Shaping a minibinder for Leuconostoc TetR

This site on TetR from Leuconostoc poses a problem of mixed chemistry. Acidic side chains lie among hydrophobic patches on a largely helical surface, so a binder has to cover the patches without leaving the nearby charges stripped of water and unpaired. The starting design is a 64-residue minibinder with two helices. All structures and binding effects described here are inferred by computation, and none is an experimental observation.

Target sequence: MKTNKNTIIYDTVEKRIVSEFLKLLQSVGYKQITVSQLIINSQINRSTFYAHFLDKEDLITHLQVNLLTELTKDLPEVNVYSLNDQDIVRGRIETIINRVYDKKALFKLFYSDKSDGLFFSRFSNFSEQLLLQTDIPERMTVPEVYSFAVIDGVMVNLIQNWIKRDFVETPEEFSGIVSHILPIMFKGIIA

Starting binder sequence: MSARARRYFRRRRILGRLLFNAFLFYVSGRRHHRHNRAVRLEARAEYNFSTRLYDRFLDRLRRQ

Folding the sequences together gives this model.
């Protein structure tokens, strides 16, 4: 990899902006954060902030969507064939849940009332769009409005409950719970 | 699957594809176009617009 000095400086500055944003998010909440305060806390000028982010909405949106894309990065895609392979499904569930747990403080923060209130909908939309990229919707035996609510929503809702219960189950215990539930549901609504 | 159901699924898939492409552009475009403000503005606008289109489609579907 060839990394030039400007890229390293840019990434270092962006990480500092994100770090200061997350500190403010935790301490005063999203609505109270201003770009002016971020500039002061990050020890940068205004033009430098706008080189990285359009505004605070752009900043938090990128943090949340990047977090979500990391959950499924490099995982095998789900399709009708792989959905019937219990080892593939279990391995995928375990990986995603471990990735959520590795970032548990951030997930907890984004689901909290300190955040912008949009993380659940972003997570739900991400999950639904991944499902729409597969051949699974074409094999559903239940009307689309209900089958999508079940398939794409259950994983997101189970994870949300685990987060709101402060991760009481270990990742292994929670993975076992999800791995028990999801195949039963799939069998009932996918031909 | 009824003809009505096939039309709704096709439309959902089209709108979902547009939203997913806008999402990927927003996420990866920053890493590849970080110093181009016009591209970043376009990426956010496309993501926001595609999200609104998809959400309005779902709202109509649920009311039927």

Each variant makes one or more swaps in the binder, starting from the best design so far. Swaps carry forward only when predicted binding becomes stronger.

1. Problem: What does L19→D + R40→K do to the starting design? Solution: Predicted binding is much weaker. L19, in the binder's first helix, rests against target Q129, while R40, in the second, hydrogen-bonds to the backbone of target Y50 and H52. The variant cannot be placed reliably on the target. Burying a charge or losing arginine's multiple hydrogen-bond donors could each be responsible.

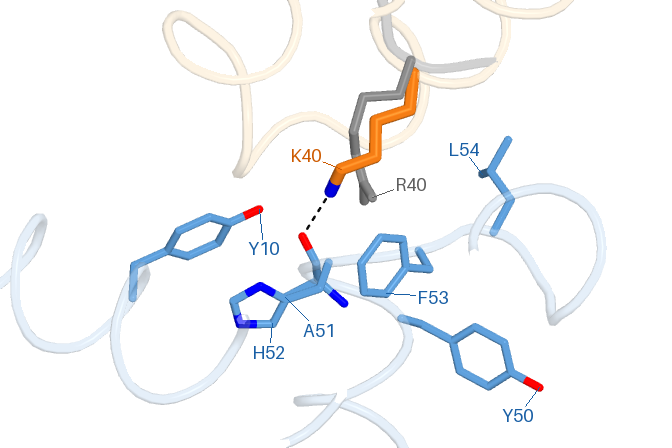
R40→K near target Y10, Y50, H52 and L54, with the old side chain gray, the new one orange and target residues blue. Dashes in these pictures mark polar contacts in a single prediction; the text follows the consensus of the predictions, so the two can differ.

2. Problem: How does Y26→F + R40→M fare? Solution: It gives far weaker predicted binding, with no dependable model of the complex. Y26, in the first helix, lies against target T61, H62 and V65 and hydrogen-bonds to D58 and H62. Phenylalanine lacks its hydroxyl, and methionine cannot reproduce R40's bonds to the target backbone, so either swap may remove a polar anchor.

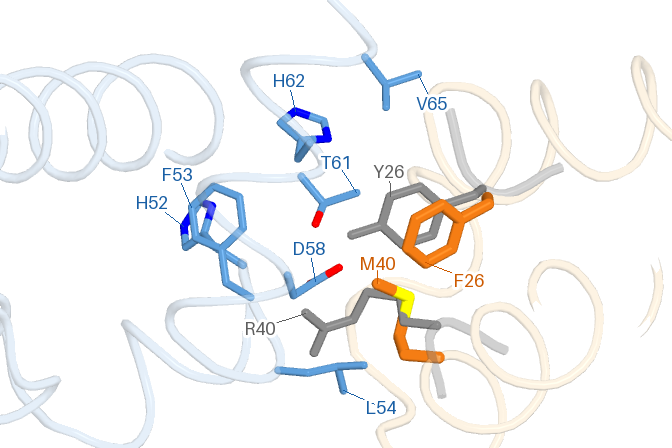
Y26→F + R40→M beside target H52, D58, T61, H62 and V65.

3. Problem: What follows from R44→K + Y47→N, both in the second helix? Solution: Predicted binding weakens sharply. R44 covers target L54 and forms salt bridges with target D55 and E57, whereas Y47 only grazes target T61 and V65. Lysine keeps the charge but may span two carboxylates less readily. With two swaps and an uncertain bound arrangement, that remains a guess.

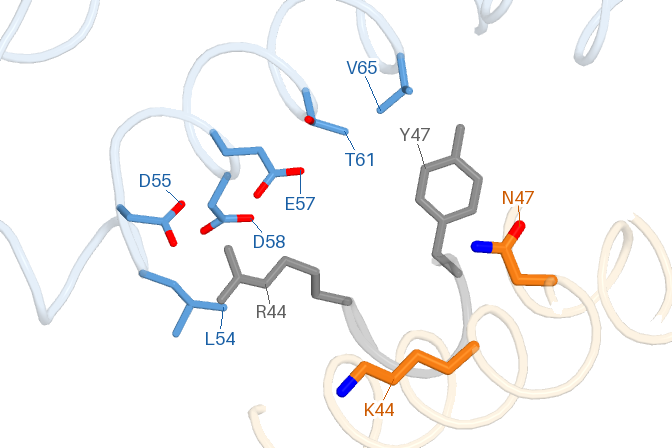
R44→K + Y47→N overlaid on the earlier design's pose, near target L54, D55, E57 and T61.

4. Problem: What if the pairing is Y26→F + R44→K? Solution: Binding is again predicted to be much weaker, and no convincing complex emerges. The ring and the positive charge survive, but the groups facing target D55, E57 and D58 change. Hydrogen-bond geometry may matter along this acidic stretch, although neither swap is tested alone.

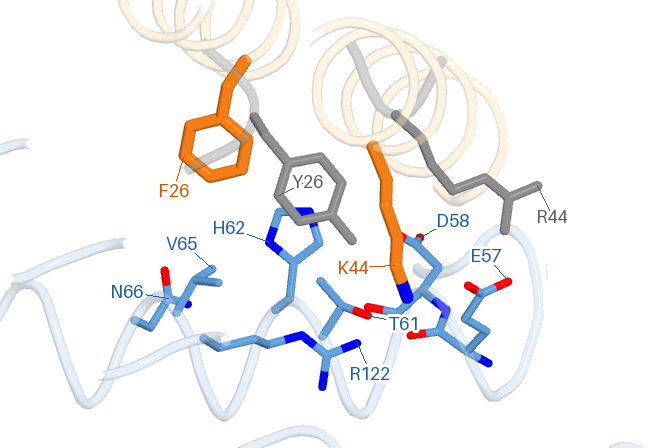
Y26→F + R44→K overlaid on the earlier design's pose, near target E57, D58, H62 and V65.

5. Problem: What is the effect of F20→W in the first helix? Solution: Predicted binding is stronger. Phenylalanine sits against target Q129, L130 and Q133. Tryptophan keeps those neighbours and also reaches target F126, so its larger ring probably covers this patch more completely. This variant becomes the best design so far.

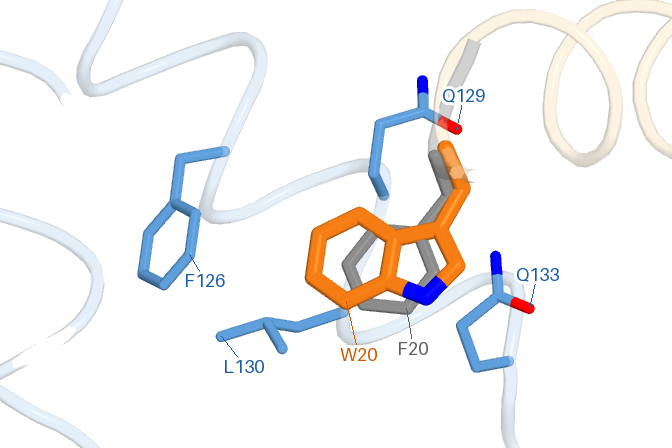
F20→W with target F126, Q129, L130 and Q133.

6. Problem: How does the design respond to F57→R in the second helix? Solution: Predicted binding becomes much weaker. F57 has no lasting contact with the target, while arginine forms a salt bridge with target E144. Binder Y8 also gains a hydrogen bond to E144, and binder R31 pairs with target D11, but binder R12 loses its bridge to target E128. The new pairs may be a poor trade for the old one, or phenylalanine may support the binder's own structure.

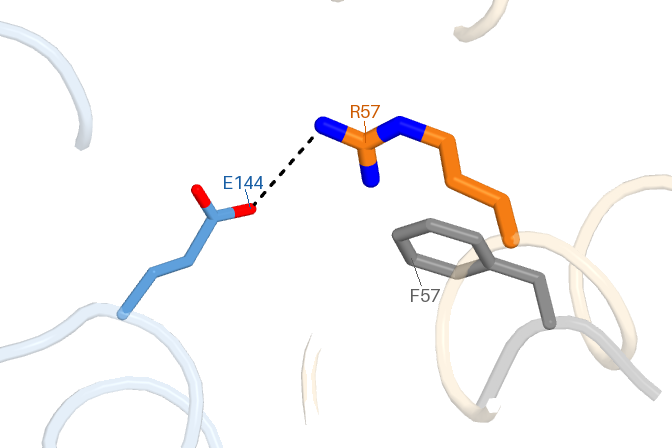
F57→R with target E144.

7. Problem: What comes of F23→Q + V27→A in the first helix? Solution: The result is far weaker predicted binding. F23 presses against target V65, T69 and F126, and V27 against V65, but their replacements only skim the surface. Binder Y26 also loses its hydrogen bond to target H62. Gains elsewhere, including a salt bridge from binder R34 to target D11, apparently cannot offset the lost hydrophobic cover.

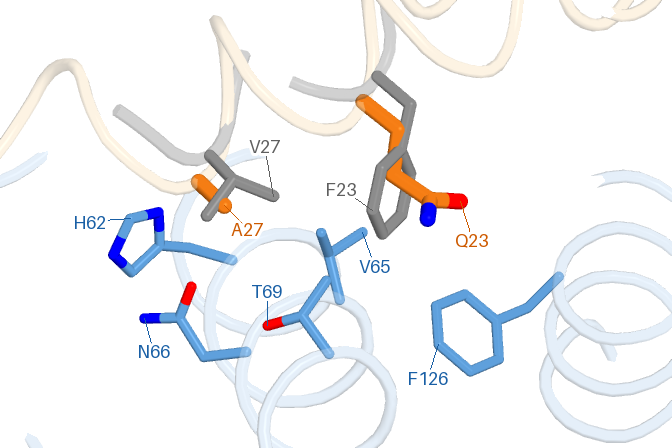
F23→Q + V27→A with target H62, V65, N66, T69 and F126.

8. Problem: What does R44→W do? Solution: Predicted binding is much weaker, and the binder's placement becomes uncertain. Tryptophan could in principle cover target L54, but it cannot form arginine's salt bridges with target D55 and E57. Its rigid double ring may also be hard to accommodate here.

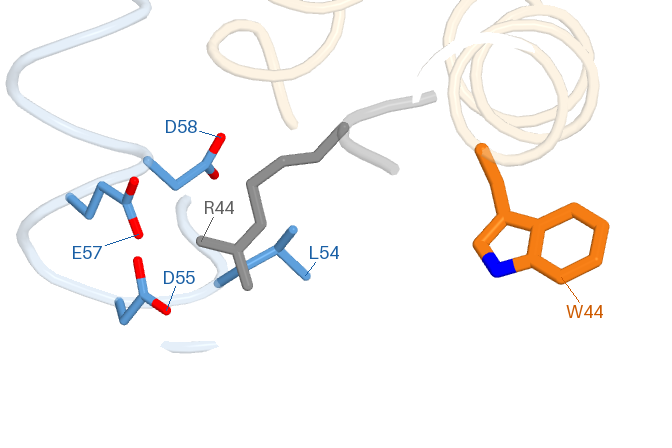
R44→W overlaid on the earlier design's pose, near target L54, D55, E57 and D58.

9. Problem: Where does F57→M lead? Solution: It leads to weaker predicted binding. Neither side chain holds a contact with the target, so the interface offers no explanation. Together with the arginine variant, this suggests that F57 acts indirectly, perhaps by steadying the binder's helices.

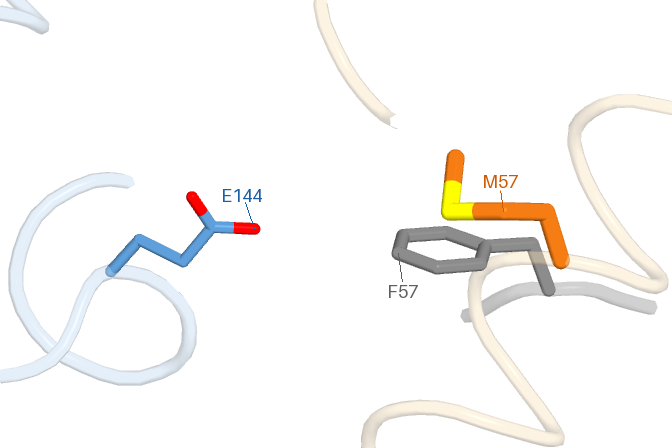
F57→M with target E144.

10. Problem: How does R12→N + R17→Y, in the first helix, compare? Solution: Predicted binding is far weaker, with no trustworthy bound structure. R12 pairs with target E128 and E144 and lies against target L132 and F148, while R17 merely brushes target Q129. Short, neutral asparagine is unlikely to do either of R12's jobs, making it the likelier cause, though the swaps are not separated.

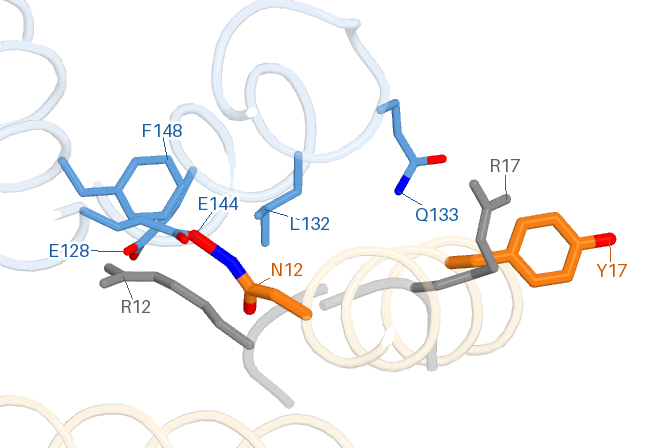
R12→N + R17→Y with target E128, L132, Q133, E144 and F148.

11. Problem: What happens with Y26→N + L41→I? Solution: The pair makes predicted binding much weaker and leaves the complex unresolved. Asparagine is polar, but it lacks tyrosine's reach toward target D58 and the ring that covers target T61, H62 and V65. In the second helix, isoleucine branches closer to the backbone than leucine and may meet target L54 differently. Either swap could contribute.

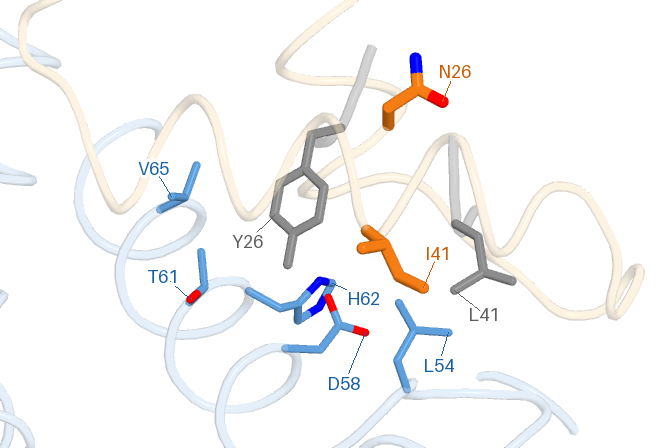
Y26→N + L41→I with target L54, D58, T61, H62 and V65.

12. Problem: What does F9→L + F23→W, in the first helix, produce? Solution: It produces stronger predicted binding. L9 touches target P137 and E138, as phenylalanine does. W23 retains target V65 and F126, adds L68 and hydrogen-bonds to T69, which suits a large ring carrying an NH donor. Elsewhere, gains include a hydrogen bond from binder W20 to target Q133, while binder V27 eases away from target V65. The contacts point toward W23, but the credit belongs to the pair, and both swaps are kept.

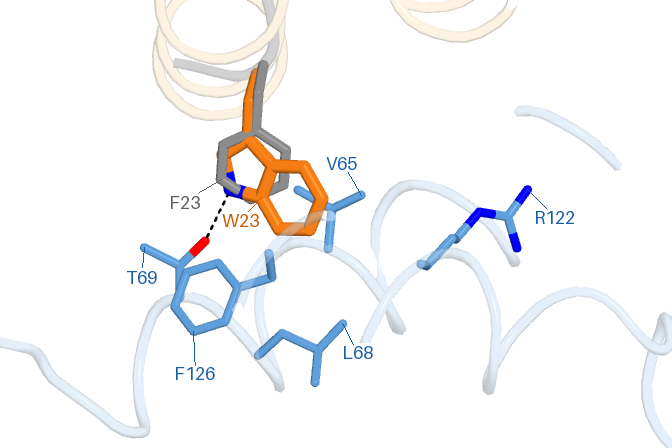
F23→W with target V65, L68, T69, R122 and F126.

13. Problem: What is the result of Y26→H? Solution: Binding is predicted to be weaker. Histidine still meets target T61 and V65, but it loses tyrosine's hydrogen bonds to target D58 and its contact with H62. Binder R34 also loses a hydrogen bond to target T7. The smaller ring seems too short to place a donor where tyrosine holds its hydroxyl.

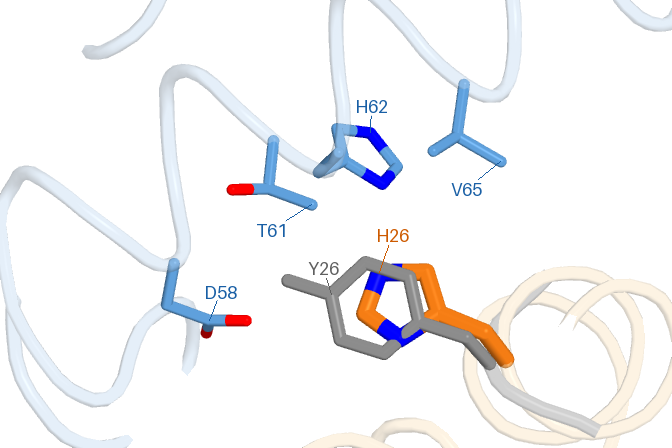
Y26→H with target D58, T61, H62 and V65.

14. Problem: How does R30→K + L58→K turn out? Solution: Predicted binding grows stronger. In the first helix, K30 preserves the salt bridge to target E14, the bond to the backbone of target H52 and the contacts with F53 and H62, though it drops a hydrogen bond to H62. In the second, L58 hardly reaches target E128, whereas K58 pairs with it and hydrogen-bonds to target N125. Binder R40 also trades its bond to the backbone of target Y50 for a salt bridge with target D58. The added charge pairs plausibly explain the gain, but neither swap is isolated. Both carry forward.

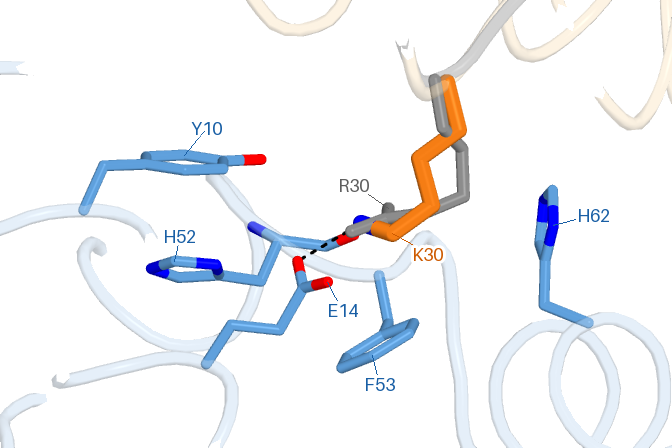
R30→K with target Y10, E14, H52, F53 and H62.

15. Problem: What follows from V27→L + R44→F? Solution: Predicted binding is essentially unchanged. The longer L27 settles onto target V65, N66 and T69, which valine now scarcely meets. F44 lies across target L54, E57, D58 and T61 but gives up arginine's salt bridges, and binder R40 loses its bridge to D58. Extra packing may balance the lost charge pairs. Neither swap is kept.

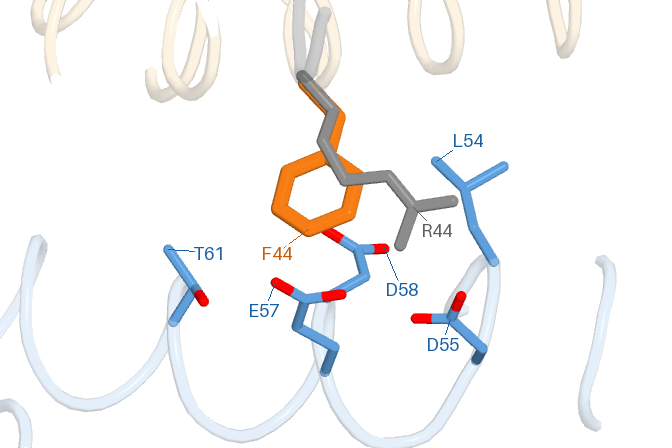
R44→F with target L54, D55, E57, D58 and T61.

16. Problem: What about G16→A + R44→F? Solution: This time predicted binding is weaker. In the first helix, alanine's methyl group reaches target Q129 and L132, and F44 has the same neighbours as in the previous variant. Along with R44's salt bridges, the binder loses R40's links to target H52 and D58 and a backbone hydrogen bond between its L9 and target E144. Alanine may nudge the helix out of place, or simply compensate less than L27 does.

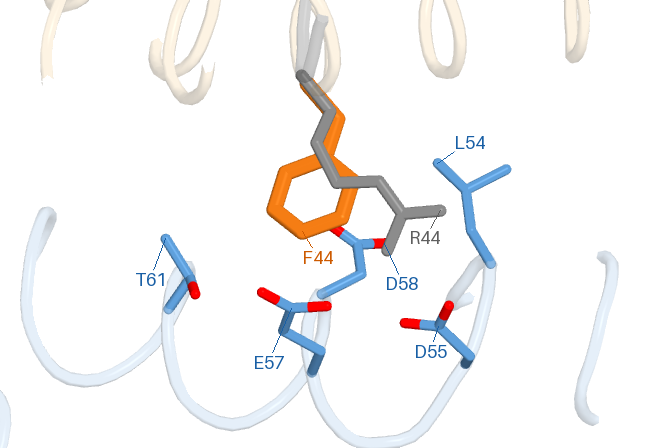
R44→F among target L54, D55, E57, D58 and T61.

17. Problem: How does R44→F + N48→L fare? Solution: Its predicted binding is much weaker, and no reliable placement is found. N48, in the second helix, makes only glancing contact with target E57, which does not explain so large a change. Two hydrophobic replacements a turn apart may leave this acidic patch without polar partners.

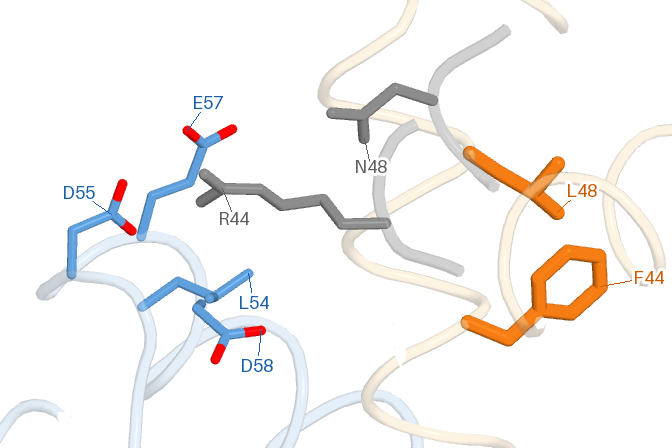
R44→F + N48→L overlaid on the earlier design's pose, near target L54, D55, E57 and D58.

The best design overall is variant 14, which carries F9→L + F20→W + F23→W + R30→K + L58→K. Its predicted binding is much stronger than that of the starting design, and its interface is modelled with confidence.

Final binder sequence: MSARARRYLRRRRILGRLLWNAWLFYVSGKRHHRHNRAVRLEARAEYNFSTRLYDRFKDRLRRQ

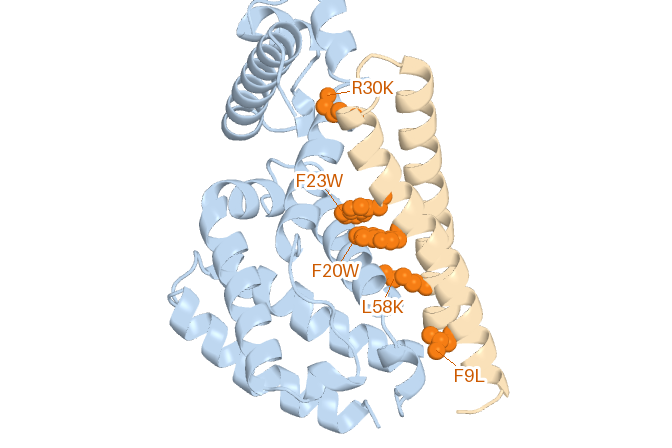
The whole final complex, with the target pale blue, the binder pale orange and side chains that differ from the start as orange spheres.

For this target, the predictions favor an aromatic centre on the binder's first helix. Tryptophans at 20 and 23 cover the surface around target V65, L68, F126 and L130, with only W20 tested alone. Position 26 calls for tyrosine, which combines a ring with a hydroxyl that reaches target D58. Leucines at 9 and 41 supply smaller contacts with target P137 and L54, respectively.

Around that centre, the predictions favor long, positive side chains facing particular acids: binder R12 at target E128 and E144, K30 at target E14, R40 at target D58 and the H52 backbone, R44 at target D55 and E57, and K58 at target E128. Phenylalanine at 44 breaks even only alongside L27.

The predictions disfavor replacing binder Y26 or F57 and putting tryptophan at 44. On the less certain evidence of paired swaps, they also disfavor shrinking positions 23 and 27 together or giving up R12 or R40. An added contact can come with weaker predicted binding, so each one has to be weighed against what the rest of the interface loses.